A binder that covers a mixed protein surface has to replace the water around nonpolar side chains while leaving nearby charges and backbone groups with suitable partners. That was the problem posed by this site on a diguanylate cyclase domain-containing protein from Vibrio, where aliphatic and aromatic residues lie among charged ones on strands, loops and helices. All structures here were modelled, and every binding outcome is a prediction drawn from those models, not a measurement.

Target sequence: KVLVMFIDLDHFKQINDSMGHFVGDEILKLSAQRLYQVARKTDLLARIGGDEFLLVIPDLPDNDTAKRVASSVLSAFNDPFVWNNHEFFLSSSVGMSVFPDDGDNAEQLLACADMAMYRAKQEGRDGCCFYNHNMN

Starting design: ERFARDKGNVFVEERDVDDDDGNTAVVTVGSKNAPLPPDLVTFTVTRKNAPIMFDLAFRILKMFLDNGLITQEEYEEQVELLIDARDAYYQ

The 91-residue minibinder met the target mainly through a helix carrying its Ile52 to Asn67 and a loop containing its Leu36 to Pro38. Each variant was made from the reference, the best design up to that point, and compared with it.

## Variant 1: D55N

Asp55, in the binder helix, rested against target Ala106 and hydrogen-bonded to its backbone. With D55N, predicted binding was essentially unchanged. Asparagine kept both interactions, suggesting that they did not require a negative charge.

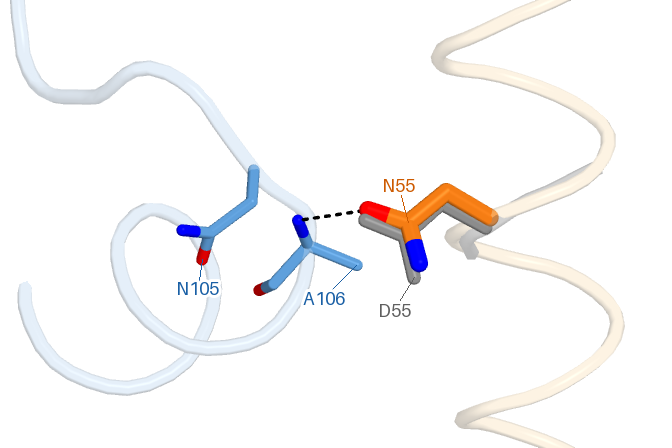
D55N beside target Asn105 and Ala106, with the old side chain gray, the new one orange and target residues blue. Here and below, any dashes link polar atoms that lie close in one sampled model; a bond that most other predictions lack is treated as absent in the text.

## Variant 2: M63F

M63F replaced a methionine of the binder helix that lay against target Ile48 and Leu110. The modelled interface deteriorated. The ring kept both partners and reached target Phe6, but binder Pro37, Phe64 and Leu69 each lost a contact. A rigid ring may have fitted less easily than a flexible chain, displacing other parts of the binder.

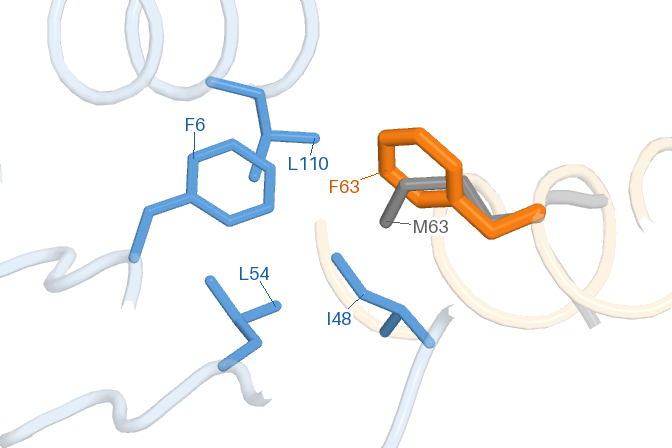
M63F with target Phe6, Ile48, Leu54 and Leu110.

## Variant 3: I60R/L69M

I60R/L69M altered the binder's helical Ile60, which touched target Leu44 and Leu54, and its loop residue Leu69, which touched target Arg47 and Ile48. Predicted binding stayed about level. Arg60 lay along target Ala46 and Leu54 and hydrogen-bonded to the Arg47 backbone, while Met69 shifted to target Gly49 and Gly50. The new interactions may simply have offset those given up.

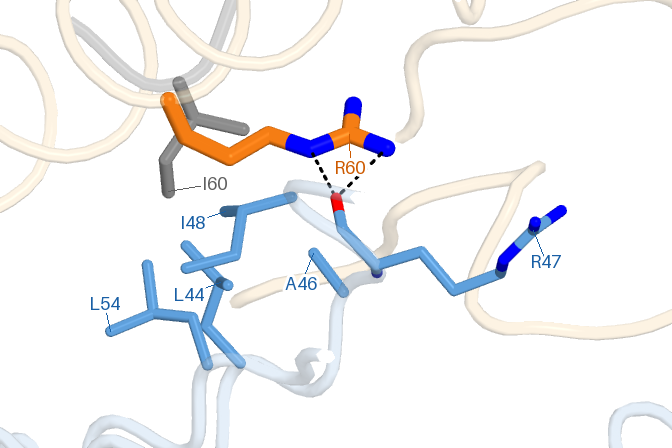
I60R with target Leu44, Ala46, Arg47, Ile48 and Leu54.

## Variant 4: M53W/L56R

In the binder helix, Met53 contacted target Val56 and Pro58, and Leu56 contacted target Val4, Ala106 and Leu110. M53W/L56R was predicted to impair binding severely, and the binder could not be placed reliably. Either a bulky indole or a charge among nonpolar groups could have been responsible.

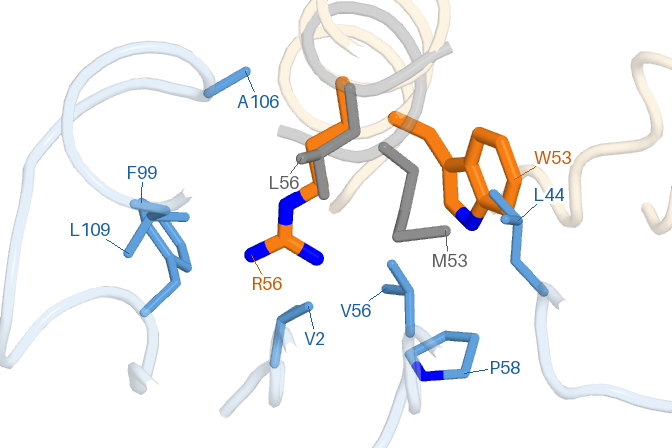
M53W/L56R laid onto the earlier design's pose, near target Val56, Pro58 and Ala106.

## Variant 5: D55E

D55E lengthened the binder aspartate that touched target Ala106 and bonded to its backbone. The modelled interface was neither better nor worse to any real degree. Glutamate retained the hydrogen bond without the close packing, so that packing probably contributed little.

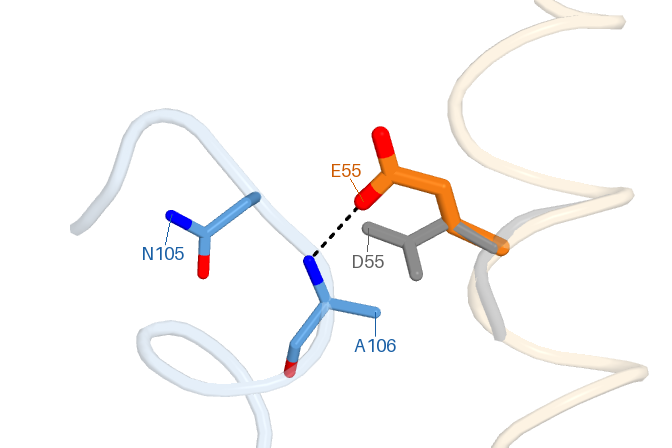
D55E beside target Asn105 and Ala106.

## Variant 6: I52N/L56Y

I52N/L56Y combined a change at Ile52, which sat in the binder helix against target Phe99, Asn105 and Leu109, with one at Leu56, the partner of target Val4, Ala106 and Leu110. Predicted binding was greatly reduced. No dependable binding arrangement emerged. Lost nonpolar surface at position 52 and crowding at position 56 were both plausible causes.

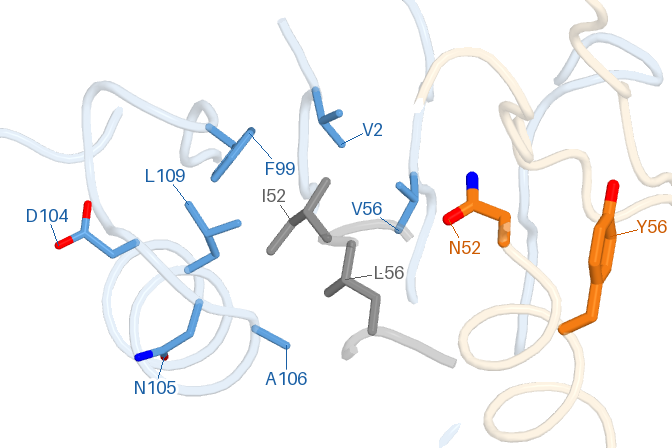
I52N/L56Y laid onto the earlier design's pose, near target Val56, Phe99, Asn105, Ala106 and Leu109.

## Variant 7: F64Y

Phe64 of the binder helix leaned on target Ala46 and Ile48. Adding a hydroxyl through F64Y made no appreciable difference to predicted binding. Tyrosine kept the same neighbours, while binder Met63 exchanged target Leu110 for Phe6 and binder Leu56 reached target Val56. There was apparently room for the polar group, but no benefit from it.

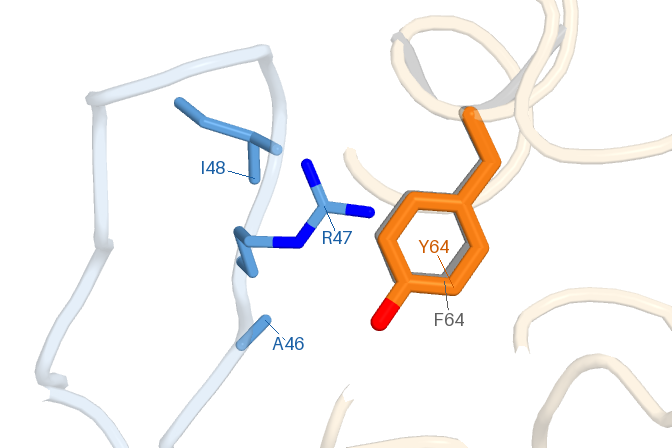
F64Y with target Ala46, Arg47 and Ile48.

## Variant 8: M63E

M63E put a carboxylate where binder Met63 had met target Ile48 and Leu110. This substitution was predicted to impair binding. Glutamate only grazed Ile48, binder Leu56 lost target Leu110, and the salt bridge from binder Arg59 to target Glu107 disappeared. Together with M63F, this suggested a position that needed both nonpolar character and an adaptable shape.

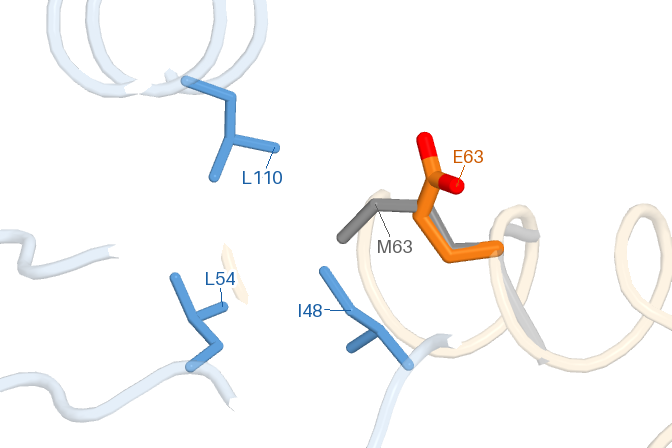
M63E with target Ile48, Leu54 and Leu110.

## Variant 9: T42N/L56Y

The binder's Thr42, on a strand, made only glancing contact with target Asp43 and Leu44, whereas its Leu56 was seated against target Val4, Ala106 and Leu110. With T42N/L56Y the modelled interface deteriorated sharply, leaving the binder's position uncertain. Tyrosine at position 56 had now accompanied this result twice and was the likelier cause, although it was never tested alone.

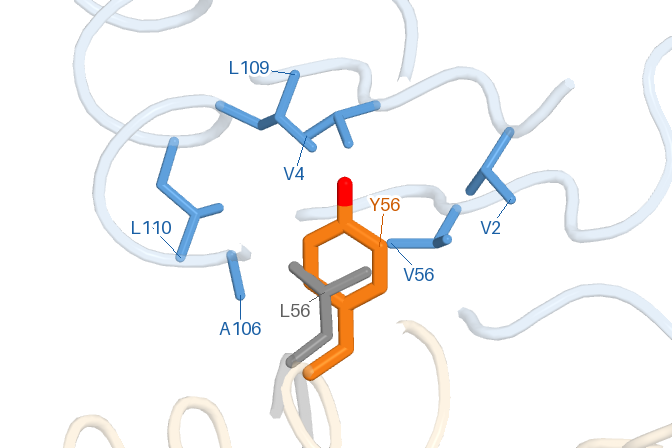
L56Y with target Val2, Val4, Val56, Ala106, Leu109 and Leu110.

## Variant 10: E14L

E14L changed a glutamate on the binder's second strand that had no persistent contact with the target. Predicted binding improved, and this variant became the reference.

Leu14 also stayed clear of the target, but the binder loop settled differently. Its Pro38 formed a backbone-to-backbone hydrogen bond with target Arg47, its Asp39 formed a salt bridge with that arginine, and its Pro37 moved from target Lys29 to Tyr36. Binder Leu36 lost target Asp25 and Arg47. The effect was presumably indirect, and the contacts did not reveal how it arose.

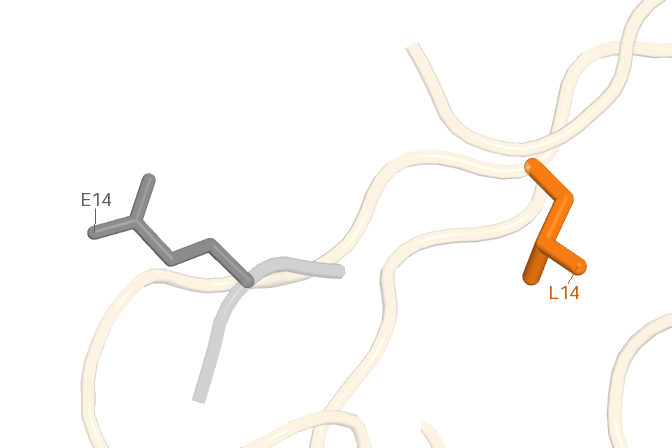
E14L with the old binder laid onto the new pose and no target residue close enough to be drawn.

## Variant 11: L56Q

In the new reference, binder Leu56 nestled among target Val4, Val56, Ala106 and Leu110. L56Q alone reduced predicted binding drastically. Of those partners, glutamine retained only Ala106. An amide is costly to strip of water without a hydrogen-bonding partner, and this result pointed to Leu56 as a hydrophobic anchor.

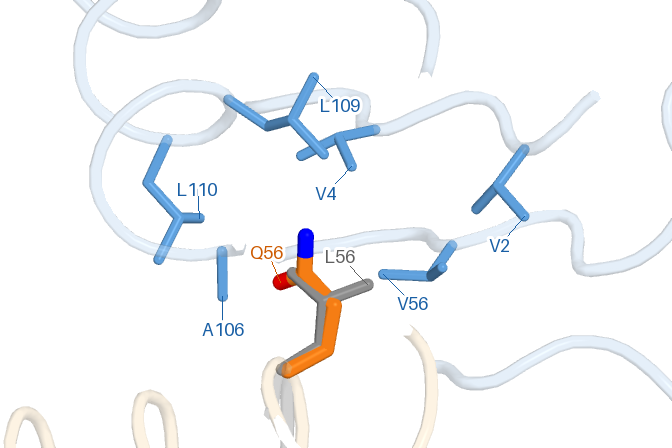
L56Q with target Val4, Val56, Ala106 and Leu110.

## Variant 12: M53Y/R59K

M53Y/R59K changed binder Met53, against target Val56 and Pro58, and the helical Arg59, which touched target Leu110 and formed a salt bridge with Glu107. The modelled interface deteriorated greatly. Lysine preserved the arginine's contacts. Tyrosine left target Val56 for Val2 and hydrogen-bonded to the Pro58 backbone, and the binder Asp39 salt bridge was lost. Poor fit of the ring was a possible cause, but the substitutions were not separated.

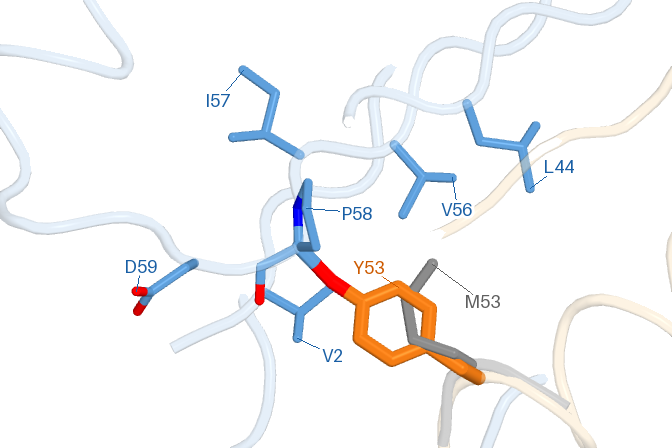
M53Y with target Val2, Leu44, Val56 and Pro58.

## Variant 13: L56N/R59M

Binder Leu56 occupied the patch formed by target Val4, Val56, Ala106 and Leu110, beside the salt bridge from binder Arg59 to target Glu107. For L56N/R59M, predicted binding fell steeply. Asparagine merely brushed the patch, and methionine touched target Ala106 and Leu110 but could not pair with Glu107. Given L56Q, losing leucine might have sufficed, so the value of the salt bridge remained unresolved.

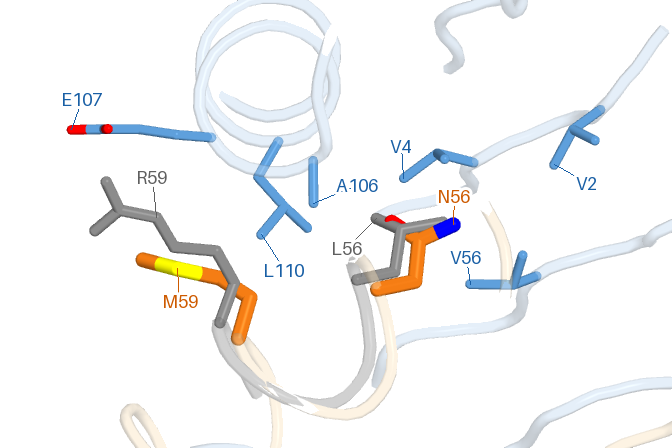
L56N/R59M with target Val4, Val56, Ala106, Glu107 and Leu110.

## Variant 14: D55M/N67Y

D55M/N67Y replaced two residues of the binder helix that hydrogen-bonded to the target backbone, Asp55 at Ala106 and Asn67 at Ile48. The pair was predicted to impair binding substantially. Met55 touched target Asn105 and Tyr67 lay over target Ile48 and Gly49, but both hydrogen bonds were gone. Packing seemed a poor exchange for them, though neither substitution could be blamed individually.

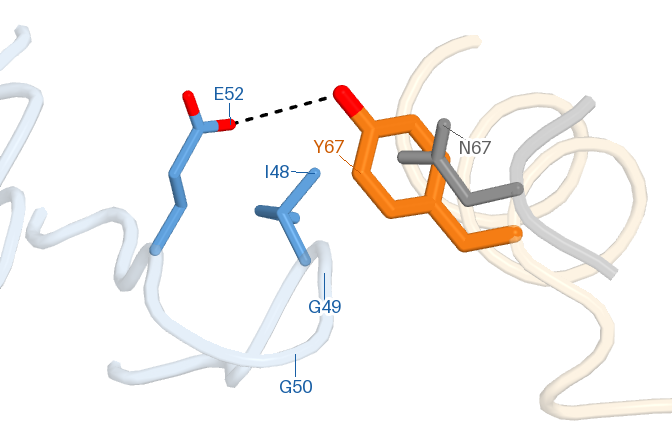
N67Y with target Ile48, Gly49, Gly50 and Glu52.

## Variant 15: M53I

M53I introduced a branched side chain where binder Met53 reached target Val56 and Pro58. Predicted binding was reduced. Isoleucine touched target Val2 and Pro58 but missed Val56, as tyrosine had, and the binder loop regained some of its starting contacts. Methionine's slender, unbranched chain probably reached where branched or aromatic ones could not.

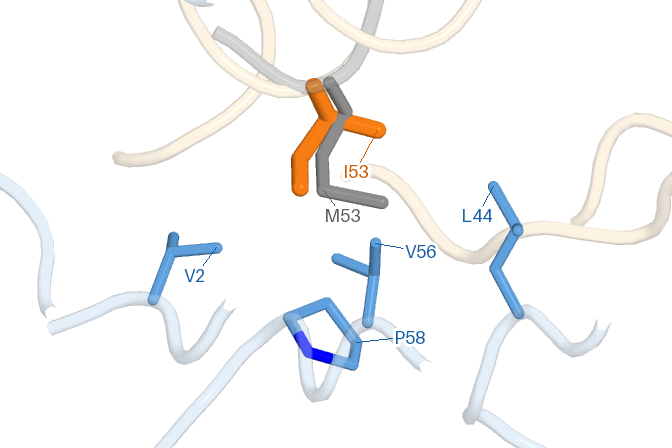
M53I with target Val2, Leu44, Val56 and Pro58.

## Variant 16: P38V/F64Q

P38V/F64Q changed both the binder loop and its helix. Pro38 touched target Tyr36, Leu45, Ala46 and Arg47, with a backbone hydrogen bond to the last, while Phe64 now touched only target Ile48. The modelled interface improved, and both substitutions were retained.

Val38 kept the proline's interactions, added target Ala32 and Phe53, and hydrogen-bonded through its backbone to target Tyr36. Unlike proline, valine has a backbone NH to donate. Gln64 bonded to the target Arg47 backbone, and binder Ile60, Asn67 and Leu69 gained contacts nearby. Either substitution, or both, could have supplied the gain.

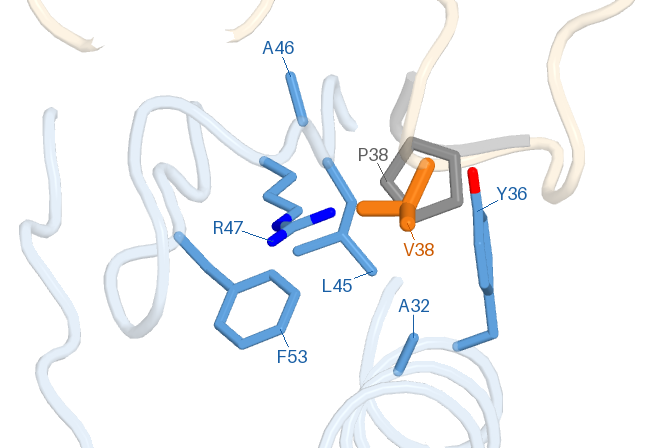
P38V with target Ala32, Tyr36, Leu45, Ala46, Arg47 and Phe53.

## What the predictions favor

The best design overall carried E14L/P38V/F64Q. Its predicted binding was greatly improved over the start, and its interface was modelled with confidence.

Final design: ERFARDKGNVFVELRDVDDDDGNTAVVTVGSKNAPLPVDLVTFTVTRKNAPIMFDLAFRILKMQLDNGLITQEEYEEQVELLIDARDAYYQ

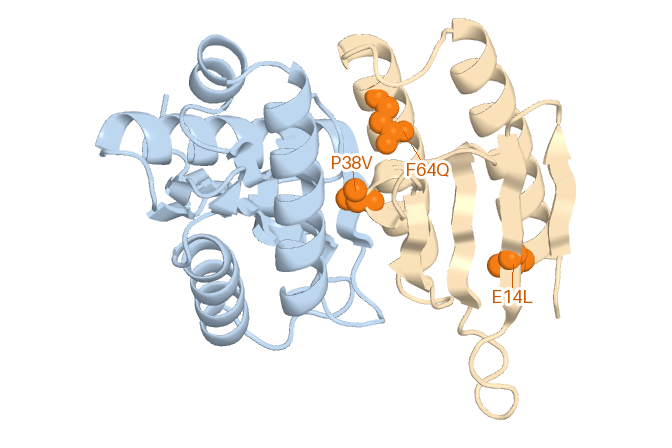
The whole final complex, with the target pale blue, the binder pale orange and side chains that differ from the start as orange spheres.

The predictions favored a closely fitted nonpolar face on the binder helix. The clearest preference was for leucine at position 56, against target Val4, Val56, Ala106 and Leu110. Methionine was preferred at position 53, reaching target Val56 and Pro58, and at position 63, meeting target Ile48 and Leu110. Binder Ile52 and Ile60 completed this face, though neither was varied alone.

Around it, the models favored polar groups with defined partners. Aspartate, asparagine or glutamate at binder position 55 could bond to the target Ala106 backbone. The best design also paired its Asn67 and Gln64 with the backbone of target Ile48 and Arg47, and its Arg59 and Asp39 with the charges of target Glu107 and Arg47. In its loop, Val38 combined compact packing with backbone hydrogen bonds. These individual contributions were not isolated, whereas leucine at position 14 helped on its own, from outside the interface.

The substitutions to avoid, by these predictions, were polar or bulky residues at binder position 56, branched or aromatic ones at 53, a ring or a negative charge at 63, and the joint loss of the hydrogen bonds at 55 and 67.